Antibody substitutions against 6-carboxy-5,6,7,8-tetrahydropterin synthase

Target, from the Terrabacteria group: MELKVHKLHYYLNSRHSIDNSIENAHSHTFSVGLYIEDKNNEKFLNIKKVNKVVSKYLNQFRGVLLNHKPAFQDRIPTIEHIGDLFYEELRLILMEHNYNLIQLDICENPLQIYSVSDRLW

Starting antibody, with heavy (HC) and light (LC) chains each numbered sequentially: VH: QVQLVQSGAEVKKPGSSVKVSCKASGYSIDDLYFNWVRQAPGQGLEWIGQIDGEDGETNYNAKFQGRVTITVDKSTTTAYMELSSLRSEDTAVYFCAGRLNFILPIDEYYWGQGTTVTVSS VL: DIQMTQSPSSLSASVGDRVTITCKASQDIYKLLAWYQQKPGKAPKFLIYYASSRAWGVPDRFSGSGSGTDFTLTISSLQPEDFATYFCQQGLSKPITFGQGTKLEIK

The two are predicted to dock like this:
């Protein structure tokens, strides 16, 4: 059975510190890629609705110091931890709209992309 | 803080309709799902349906499909639930419950005070 | 539809007791479960969301646990104001469904 997905891309401007100090905090443009499967096999994507939902979710983190968000009280917002959080939460949010989030990619530069997926590669 | 204020109690005859209002304050109506839930005397909670305040998209419990209409008036920041062809078993307290439409679906709900609807001959 | 089954349906306990209420989902709902407290004539009061996170202003004696299909609400030391009906709600899919409730009474 073929896996058929739509790839959607989003940008997020935010700040983080990998040592939890404000002095070492710096701004990044994160690239967030989503691979989405229609859970009902209807073979169409309501891209306007999906974009609205995903963008509103990401807006919670736009322009803030990520280290101060409650989700990062117990772990430093490294690219990996940010990706894990976004995958977990967006997967559940999109599930409410009958979409499977197969994979999330996140990077702050094109040479290193962190990916979280529900499939073996 | 989202605050939800509902219209007052109603006494109705079988076969008629009731329209309950739920006025929201504290948040943009575009950021809210409005849910309607009822509770018959001495019984549990039963979900009736939901409307997205932003685009008016509705979802109804199949039990009520064909008898219920949920709407939103953005100019007054008010949601409405209309239930038609009333029967005695529709006697219940009707609640509206608001949730932000861009977070996890089980995150915080804000409840109105309830509206008692009594259906009797 | 996802069925939510609570146990027990009623419970008598004394002030200071540890009380445990369970909720079972008919399928995996991950951690998309909330607990509510409802007193007669009042709207439900939000206690626990995402299976284990306390809502604003909820005392430490309330705790939630579980994931998947089996969930637990615990009151570690029952207080007089805790007499109420408690119920769970799943948030995974529509229709949104609730447990039938557990009535907690003082002995």
């Amino acid at each position: 059975m073929e896996l058929k997905v739509h790839k959607l891309h989003y940008y997020l401007n935010s700040r983080h510190s990998i040592d939890n100090s404000i002095e070492n905090a710096h701004s990044h443009t994160f690239s967030v890629g989503l691979y989405i499967e229609d859970k009902n096999n209807e073979k169409f994507l309501n891209i306007k609705k999906v974009n609205k939902v995903v963008s509103k979710y990401l807006n919670q983190f736009r322009g803030v110091l990520l280290n101060h968000k409650p989700a990062f009280q117990d772990r430093i917002p490294t690219i990996e931890h940010i990706g894990d959080l976004f995958y977990e939460e967006l997967r559940l949010i999109l599930m409410e709209h009958n979409y499977n989030l197969i994979q999330l990619d996140i990077c702050e530069n094109p040479l290193q992309i962190y990916s979280v997926s529900d499939r073996l590669w | 803080q989202v605050q939800l204020v509902q219209s007052g109690a109603e006494v109705k005859k079988p076969g008629s309709s009731v329209k309950v209002s739920c006025k929201a304050s504290g948040y943009s109506i575009d950021d809210l799902y409005f849910n309607w839930v009822r509770q018959a005397p001495g019984q549990g909670l039963e979900w009736i349906g939901q409307i997205d305040g932003e685009d008016g998209e509705t979802n109804y419990n199949a039990k009520f499909q064909g008898r219920v209409t949920i709407t939103v008036d953005k100019s007054t920041t008010t949601a409405y639930m209309e239930l038609s062809s009333l029967r005695s078993e529709d006697t219940a307290v009707y609640f509206c419950a608001g949730r932000l439409n861009f977070i996890l679906p089980i995150d915080e709900y804000y409840w109105g005070q309830g509206t008692t609807v009594t259906v009797s001959s | 539809d996802i069925q939510m089954t609570q146990s027990p349906s009623s419970l008598s306990a004394s002030v200071g007791d540890r009380v445990t209420i369970t909720c079972k989902a008919s399928q995996d709902i991950y951690k998309l479960l909330a607990w509510y407290q409802q007193k007669p004539g009042k709207a439900p009061k939000f206690l626990i969301y995402y299976a284990s996170s306390r809502a604003w202003g909820v005392p430490d004696r309330f705790s939630g646990s579980g994931s998947g299909t089996d969930f637990t609400l615990t009151i570690s030391s029952l207080q007089p104001e805790d007499f109420a009906t408690y119920f769970c709600q799943q948030g995974l899919s529509k229709p949104i469904t609730f447990g039938q409730g557990t009535k907690l009474e003082i002995k």

Every structure and change in binding described here is a computational prediction rather than an observation.

1. Problem: HC p.Glu57Lys reverses a CDR-H2 charge that pairs with target Lys49. How does this variant compare with the starting design? Solution: It scores above it and becomes the template, the running best. HC Lys57 forms a salt bridge with target Glu42 and a hydrogen bond with Asn40. Reaching these loop residues probably outweighs the lost pairing, though contacts also shift elsewhere.

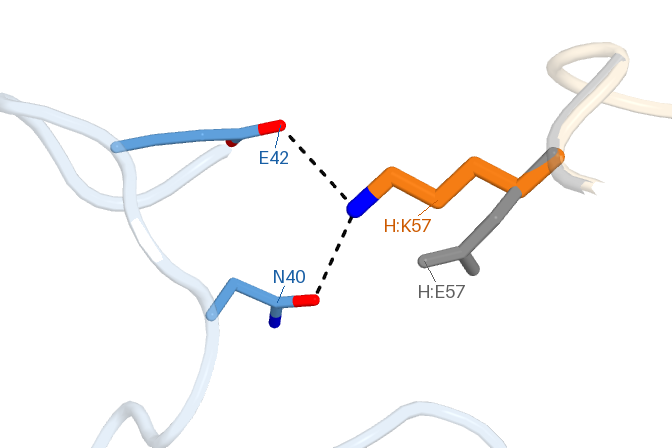
HC p.Glu57Lys by target Asn40 and Glu42, with the old binder overlaid on the new pose, the old side chain gray, the new orange and target residues blue. Only one of the repeated predictions is pictured each time, with dashes for its possible hydrogen bonds; the text goes by what most predictions agree on, which may be fewer bonds.

2. Problem: HC p.Asp30Ser removes a CDR-H1 carboxylate that bridges to target Lys52. Does the charge matter? Solution: The variant scores level with the template, which stays. Serine hydrogen-bonds to the same lysine, apparently an adequate exchange.

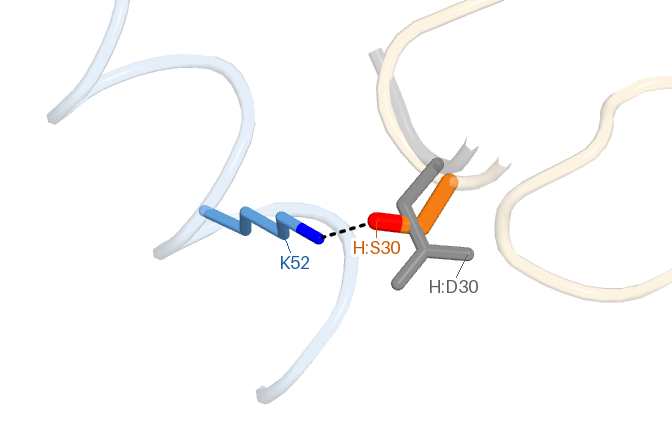
HC p.Asp30Ser near target Lys52.

3. Problem: LC p.Leu32Val shortens a CDR-L1 side chain resting on target Leu92. What follows? Solution: Predicted affinity is about unchanged, and leucine is kept. Valine still reaches target Leu92, so a smaller hydrophobic group seems sufficient.

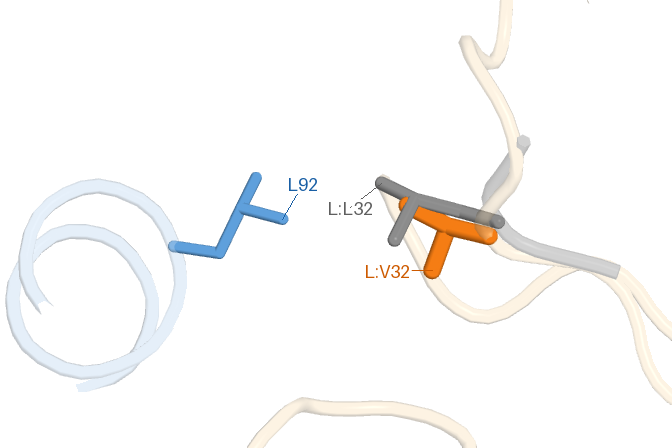
LC p.Leu32Val beside target Leu92.

4. Problem: HC p.Asp30Asn puts a neutral amide in place of the acid paired with target Lys52. How does it fare? Solution: It ties, roughly, and is not adopted. Asparagine only grazes Lys52, but HC Asp31 picks up the salt bridge, which may compensate.

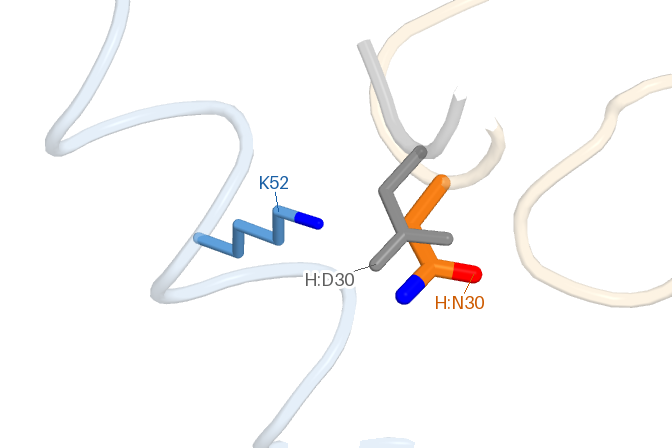
HC p.Asp30Asn near target Lys52.

5. Problem: HC p.Asp55Tyr in CDR-H2 and HC p.Arg99His in CDR-H3 replace the salt-bridge partners of target Lys49 and Glu96, respectively. What do rings do here? Solution: The variant scores below the template. HC Tyr55 lies against Lys49 and hydrogen-bonds to target Asn46, while HC His99 makes no lasting contact. Lost charge pairing is a likely cause, but the substitutions cannot be judged separately.

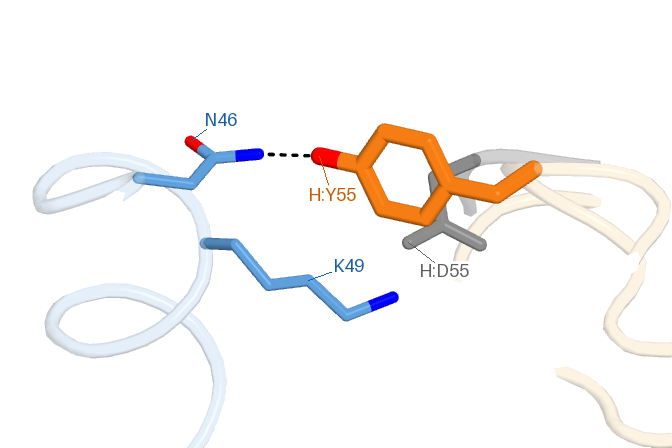
HC p.Asp55Tyr with target Asn46 and Lys49.

6. Problem: HC p.Pro105Tyr enlarges a CDR-H3 residue nestled against target Leu92 and Glu96. What is the effect? Solution: It is expected to reduce affinity. Tyrosine finds no stable partner, and HC Phe102 loses target Val53. Proline's compact, rigid ring may both fit the surface and shape the loop.

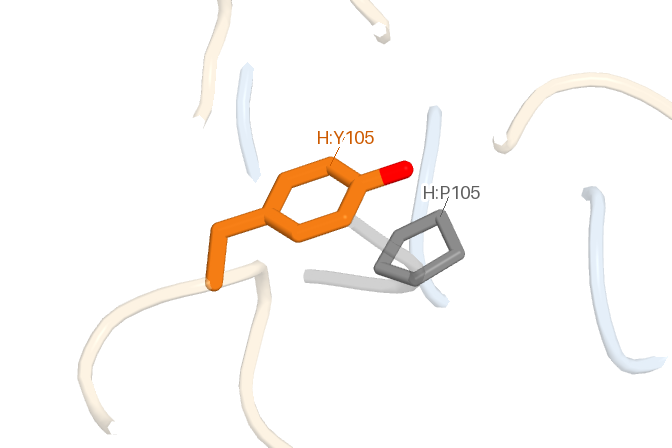
HC p.Pro105Tyr, with the old binder overlaid on the new pose and no target residue near enough to draw.

7. Problem: HC p.Asp31Arg reverses a CDR-H1 charge that lies against and pairs with target Lys56, while LC p.Leu32Ile alters a contact with target Leu92. Where does the pair land? Solution: It scores far below the template. Isoleucine keeps its contact, but arginine scarcely reaches Lys56. Repulsion between positive charges is the likelier culprit, although this variant does not isolate it.

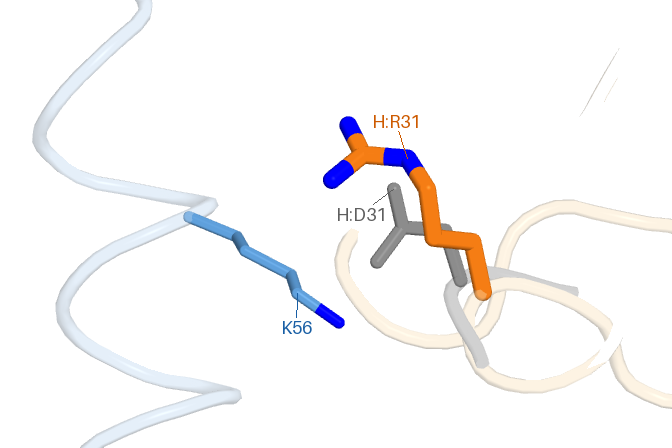
HC p.Asp31Arg near target Lys56.

8. Problem: HC p.Asp31Gln, alone, offers target Lys56 a neutral amide instead of its acidic partner. What happens? Solution: A large reduction in affinity is expected, and no reliable pose emerges. Together with the arginine variant, this suggests that the aspartate's salt bridge matters, beyond simply avoiding repulsion.

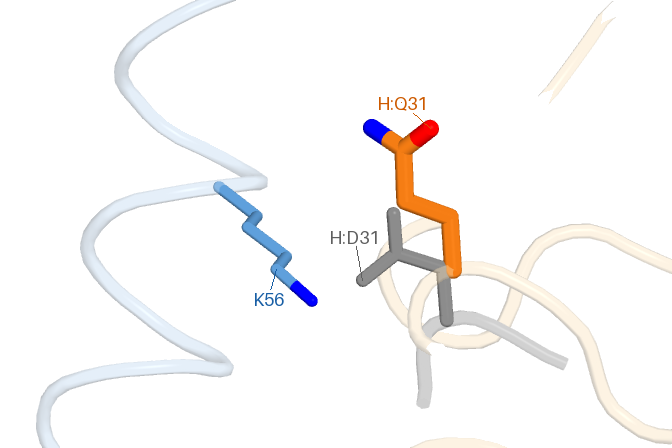
HC p.Asp31Gln with target Lys56.

9. Problem: HC p.Phe102Leu swaps the CDR-H3 ring lying on target Val53 and Lys56 for an aliphatic branch. Are they interchangeable? Solution: The variant scores far below the template. Its placement is too uncertain to read contacts from, but a broad, flat ring plausibly covers this helical surface better than leucine.

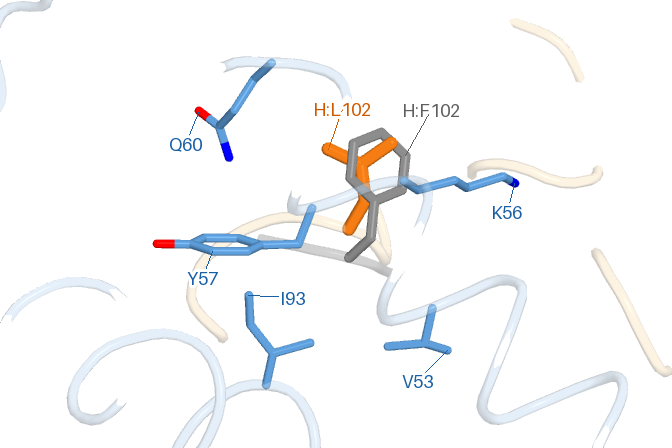
HC p.Phe102Leu with target Val53, Lys56, Tyr57, Gln60 and Ile93.

10. Problem: HC p.Tyr33Arg replaces a CDR-H1 ring that rests on target Glu96 and His97 and hydrogen-bonds to the latter. How does a positive charge compare? Solution: The substitution is expected to reduce affinity. Arginine keeps the hydrogen bond and bridges to Glu96, but stops packing against His97, and LC Lys94 loses its own bridge to Glu96. The new pairing apparently cannot replace the ring.

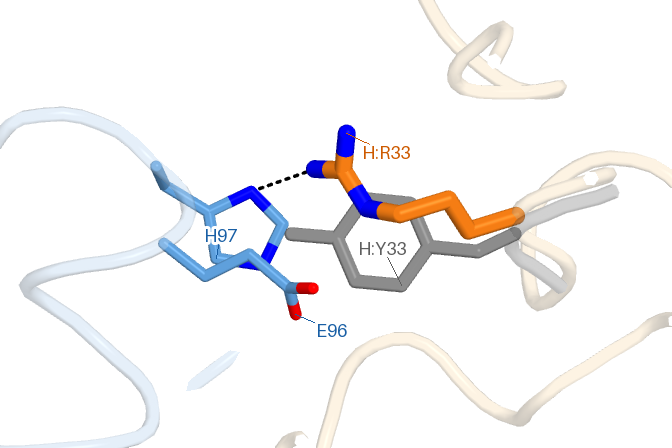
HC p.Tyr33Arg beside target Glu96 and His97.

11. Problem: HC p.Arg99Asn puts a short, neutral side chain where arginine pairs with target Glu96. What results? Solution: The variant falls far below the template, with no dependable pose. Asparagine presumably lacks the reach and charge for Glu96, consistent with histidine's lost contact in variant 5.

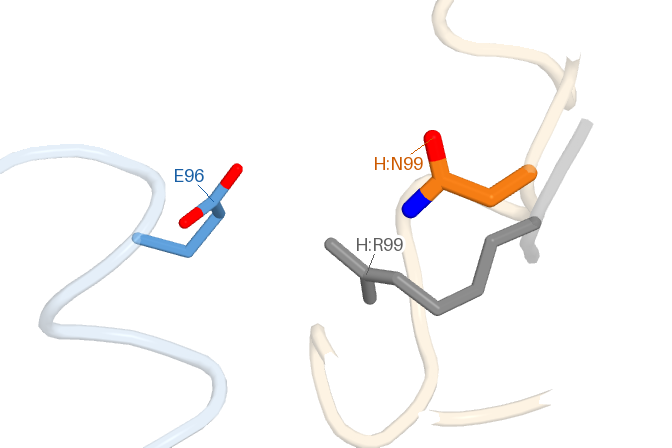
HC p.Arg99Asn with target Glu96.

12. Problem: HC p.Ile103Gly deletes a CDR-H3 side chain that just brushes target Gln60 and Ile93. Does affinity move? Solution: Little change is expected, and the template stands. Glycine only skims target Ile93 and Glu96, so this position seems to contribute little with either residue.

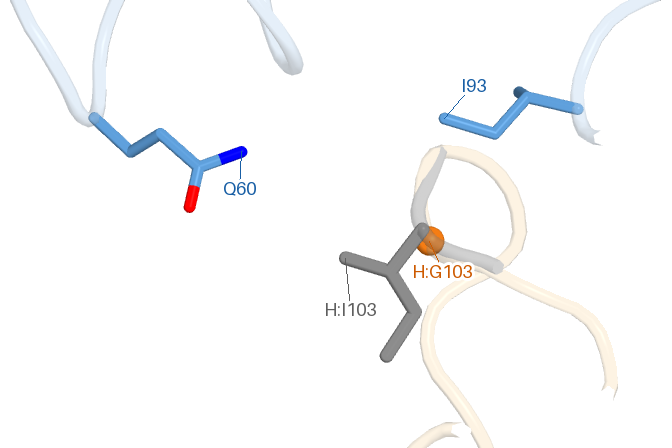
HC p.Ile103Gly near target Gln60 and Ile93.

13. Problem: HC p.Tyr33Ser keeps a hydroxyl but drops the ring that meets target Glu96 and His97. How does it rank? Solution: It scores below the template. Serine holds no lasting contact, probably being too short; like arginine, it lacks tyrosine's packing against His97.

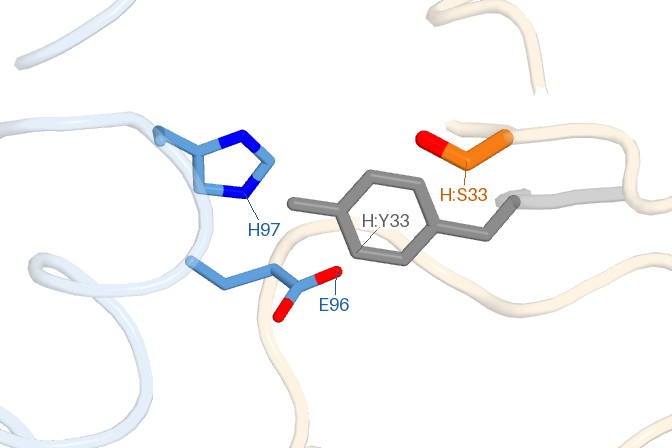
HC p.Tyr33Ser near target Glu96 and His97.

14. Problem: HC p.Phe102Tyr adds a hydroxyl to the ring on target Val53 and Lys56, and HC p.Leu104Arg charges a CDR-H3 residue touching target Glu89 and Leu92. What do they do together? Solution: They are expected to enhance affinity, and both enter the template. Tyrosine preserves the ring contacts, while arginine stays on Leu92 and adds a salt bridge to Glu89. That bridge is a plausible reason, though neither substitution is tested alone.

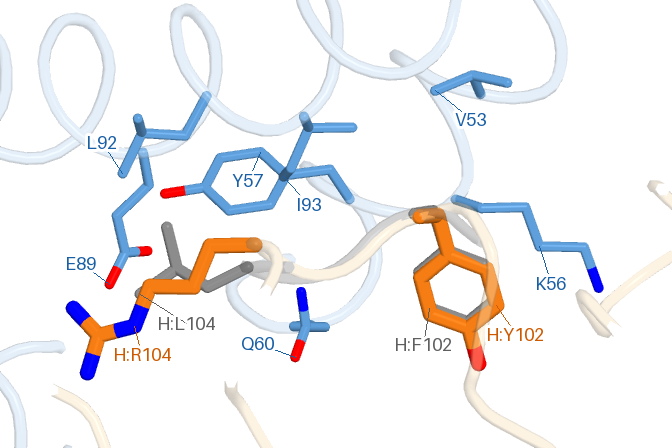
HC p.Phe102Tyr and HC p.Leu104Arg with target residues including Val53, Lys56, Glu89 and Leu92.

15. Problem: HC p.Asp30Glu lengthens the acid paired with target Lys52. Does reach count? Solution: The variant scores on a par with the template, so aspartate remains. The salt bridge persists, and the position again looks tolerant.

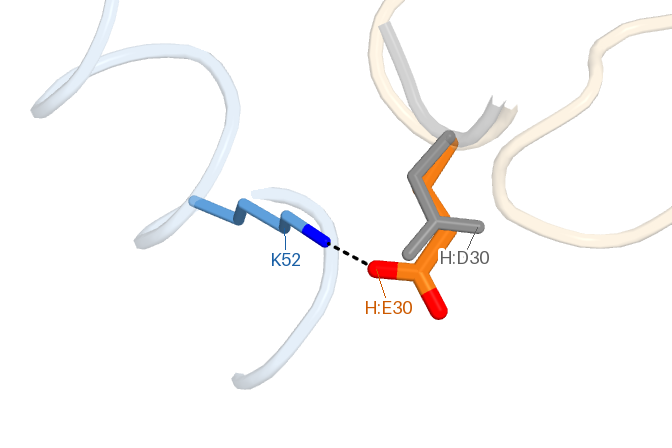
HC p.Asp30Glu near target Lys52.

16. Problem: HC p.Tyr102Phe removes the hydroxyl from the ring on target Val53 and Lys56, while LC p.Leu32Ser makes a contact with target Leu92 small and polar. What is the net effect? Solution: Reduced affinity is expected, so the template is kept. Phenylalanine trades Val53 for target Gln60, and serine hardly reaches Leu92. Either loss of hydrophobic contact could be responsible.

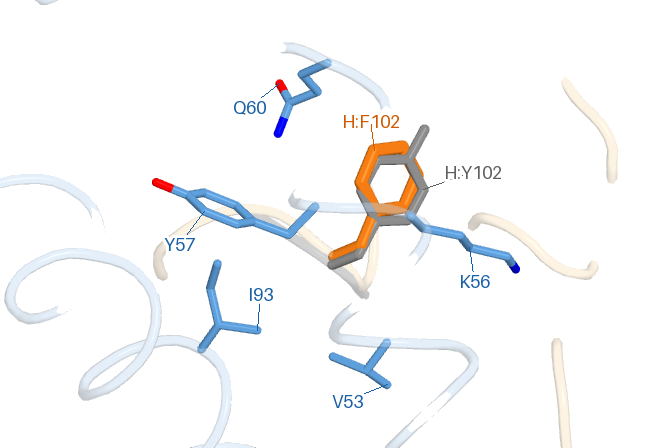
HC p.Tyr102Phe with target Val53, Lys56, Tyr57, Gln60 and Ile93.

17. Problem: HC p.Glu54Tyr replaces a CDR-H2 acid that lies against target Lys52 without a salt bridge. How does a ring fare among lysines? Solution: It scores above the template and is adopted. Tyrosine packs against target Lys49 and Lys52, probably using their long hydrocarbon stems. Lys52 also gains a salt bridge from HC Asp31 and hydrogen bonds from HC Asn101 and the backbone of HC Asp30, whose own salt bridge is lost.

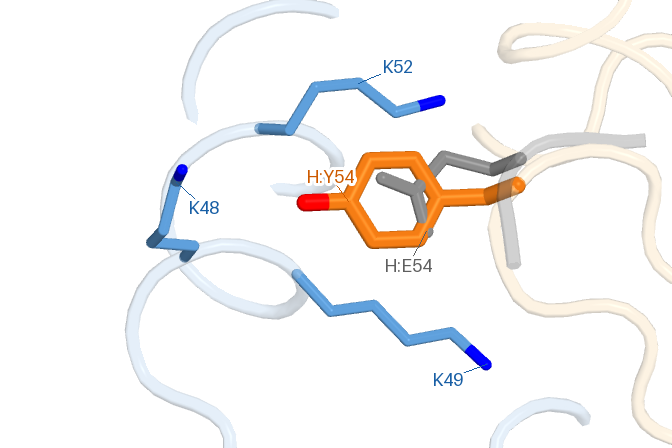
HC p.Glu54Tyr with target Lys48, Lys49 and Lys52.

The best design overall carries HC p.Glu54Tyr, p.Glu57Lys, p.Phe102Tyr and p.Leu104Arg. It scores far above the start, and its interface is predicted with confidence.

Final sequence: VH: QVQLVQSGAEVKKPGSSVKVSCKASGYSIDDLYFNWVRQAPGQGLEWIGQIDGYDGKTNYNAKFQGRVTITVDKSTTTAYMELSSLRSEDTAVYFCAGRLNYIRPIDEYYWGQGTTVTVSS VL: DIQMTQSPSSLSASVGDRVTITCKASQDIYKLLAWYQQKPGKAPKFLIYYASSRAWGVPDRFSGSGSGTDFTLTISSLQPEDFATYFCQQGLSKPITFGQGTKLEIK

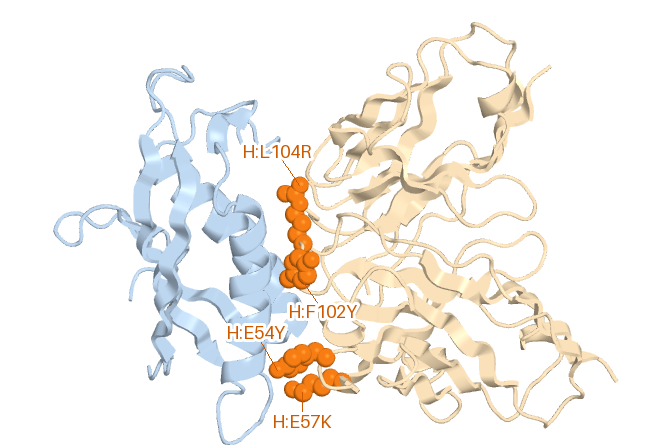
The final complex, with the target pale blue, the binder pale orange and side chains that differ from the start as orange spheres.

Against this target, the predictions favor matched charges combined with aromatic packing. The helical face bearing target Lys49, Lys52 and Lys56 takes acids, above all HC Asp31, with HC Asp52 and Asp55 pairing with Lys49. It also takes rings, at HC 54 over the lysines and at HC 102 over target Val53 and Lys56. The target's acids suit long positive side chains: HC Arg99 for Glu96, HC Lys57 for Glu42 and probably HC Arg104 for Glu89. Target His97 favors tyrosine at HC 33, and target Leu92 suits proline at HC 105 and, seemingly, a hydrophobic residue at LC 32.

HC 30 and HC 103 tolerate the substitutions tried. The predictions argue most strongly against removing the charge at HC 31 or HC 99 or the ring at HC 102, and also against losing the ring at HC 33 or putting bulky tyrosine at HC 105.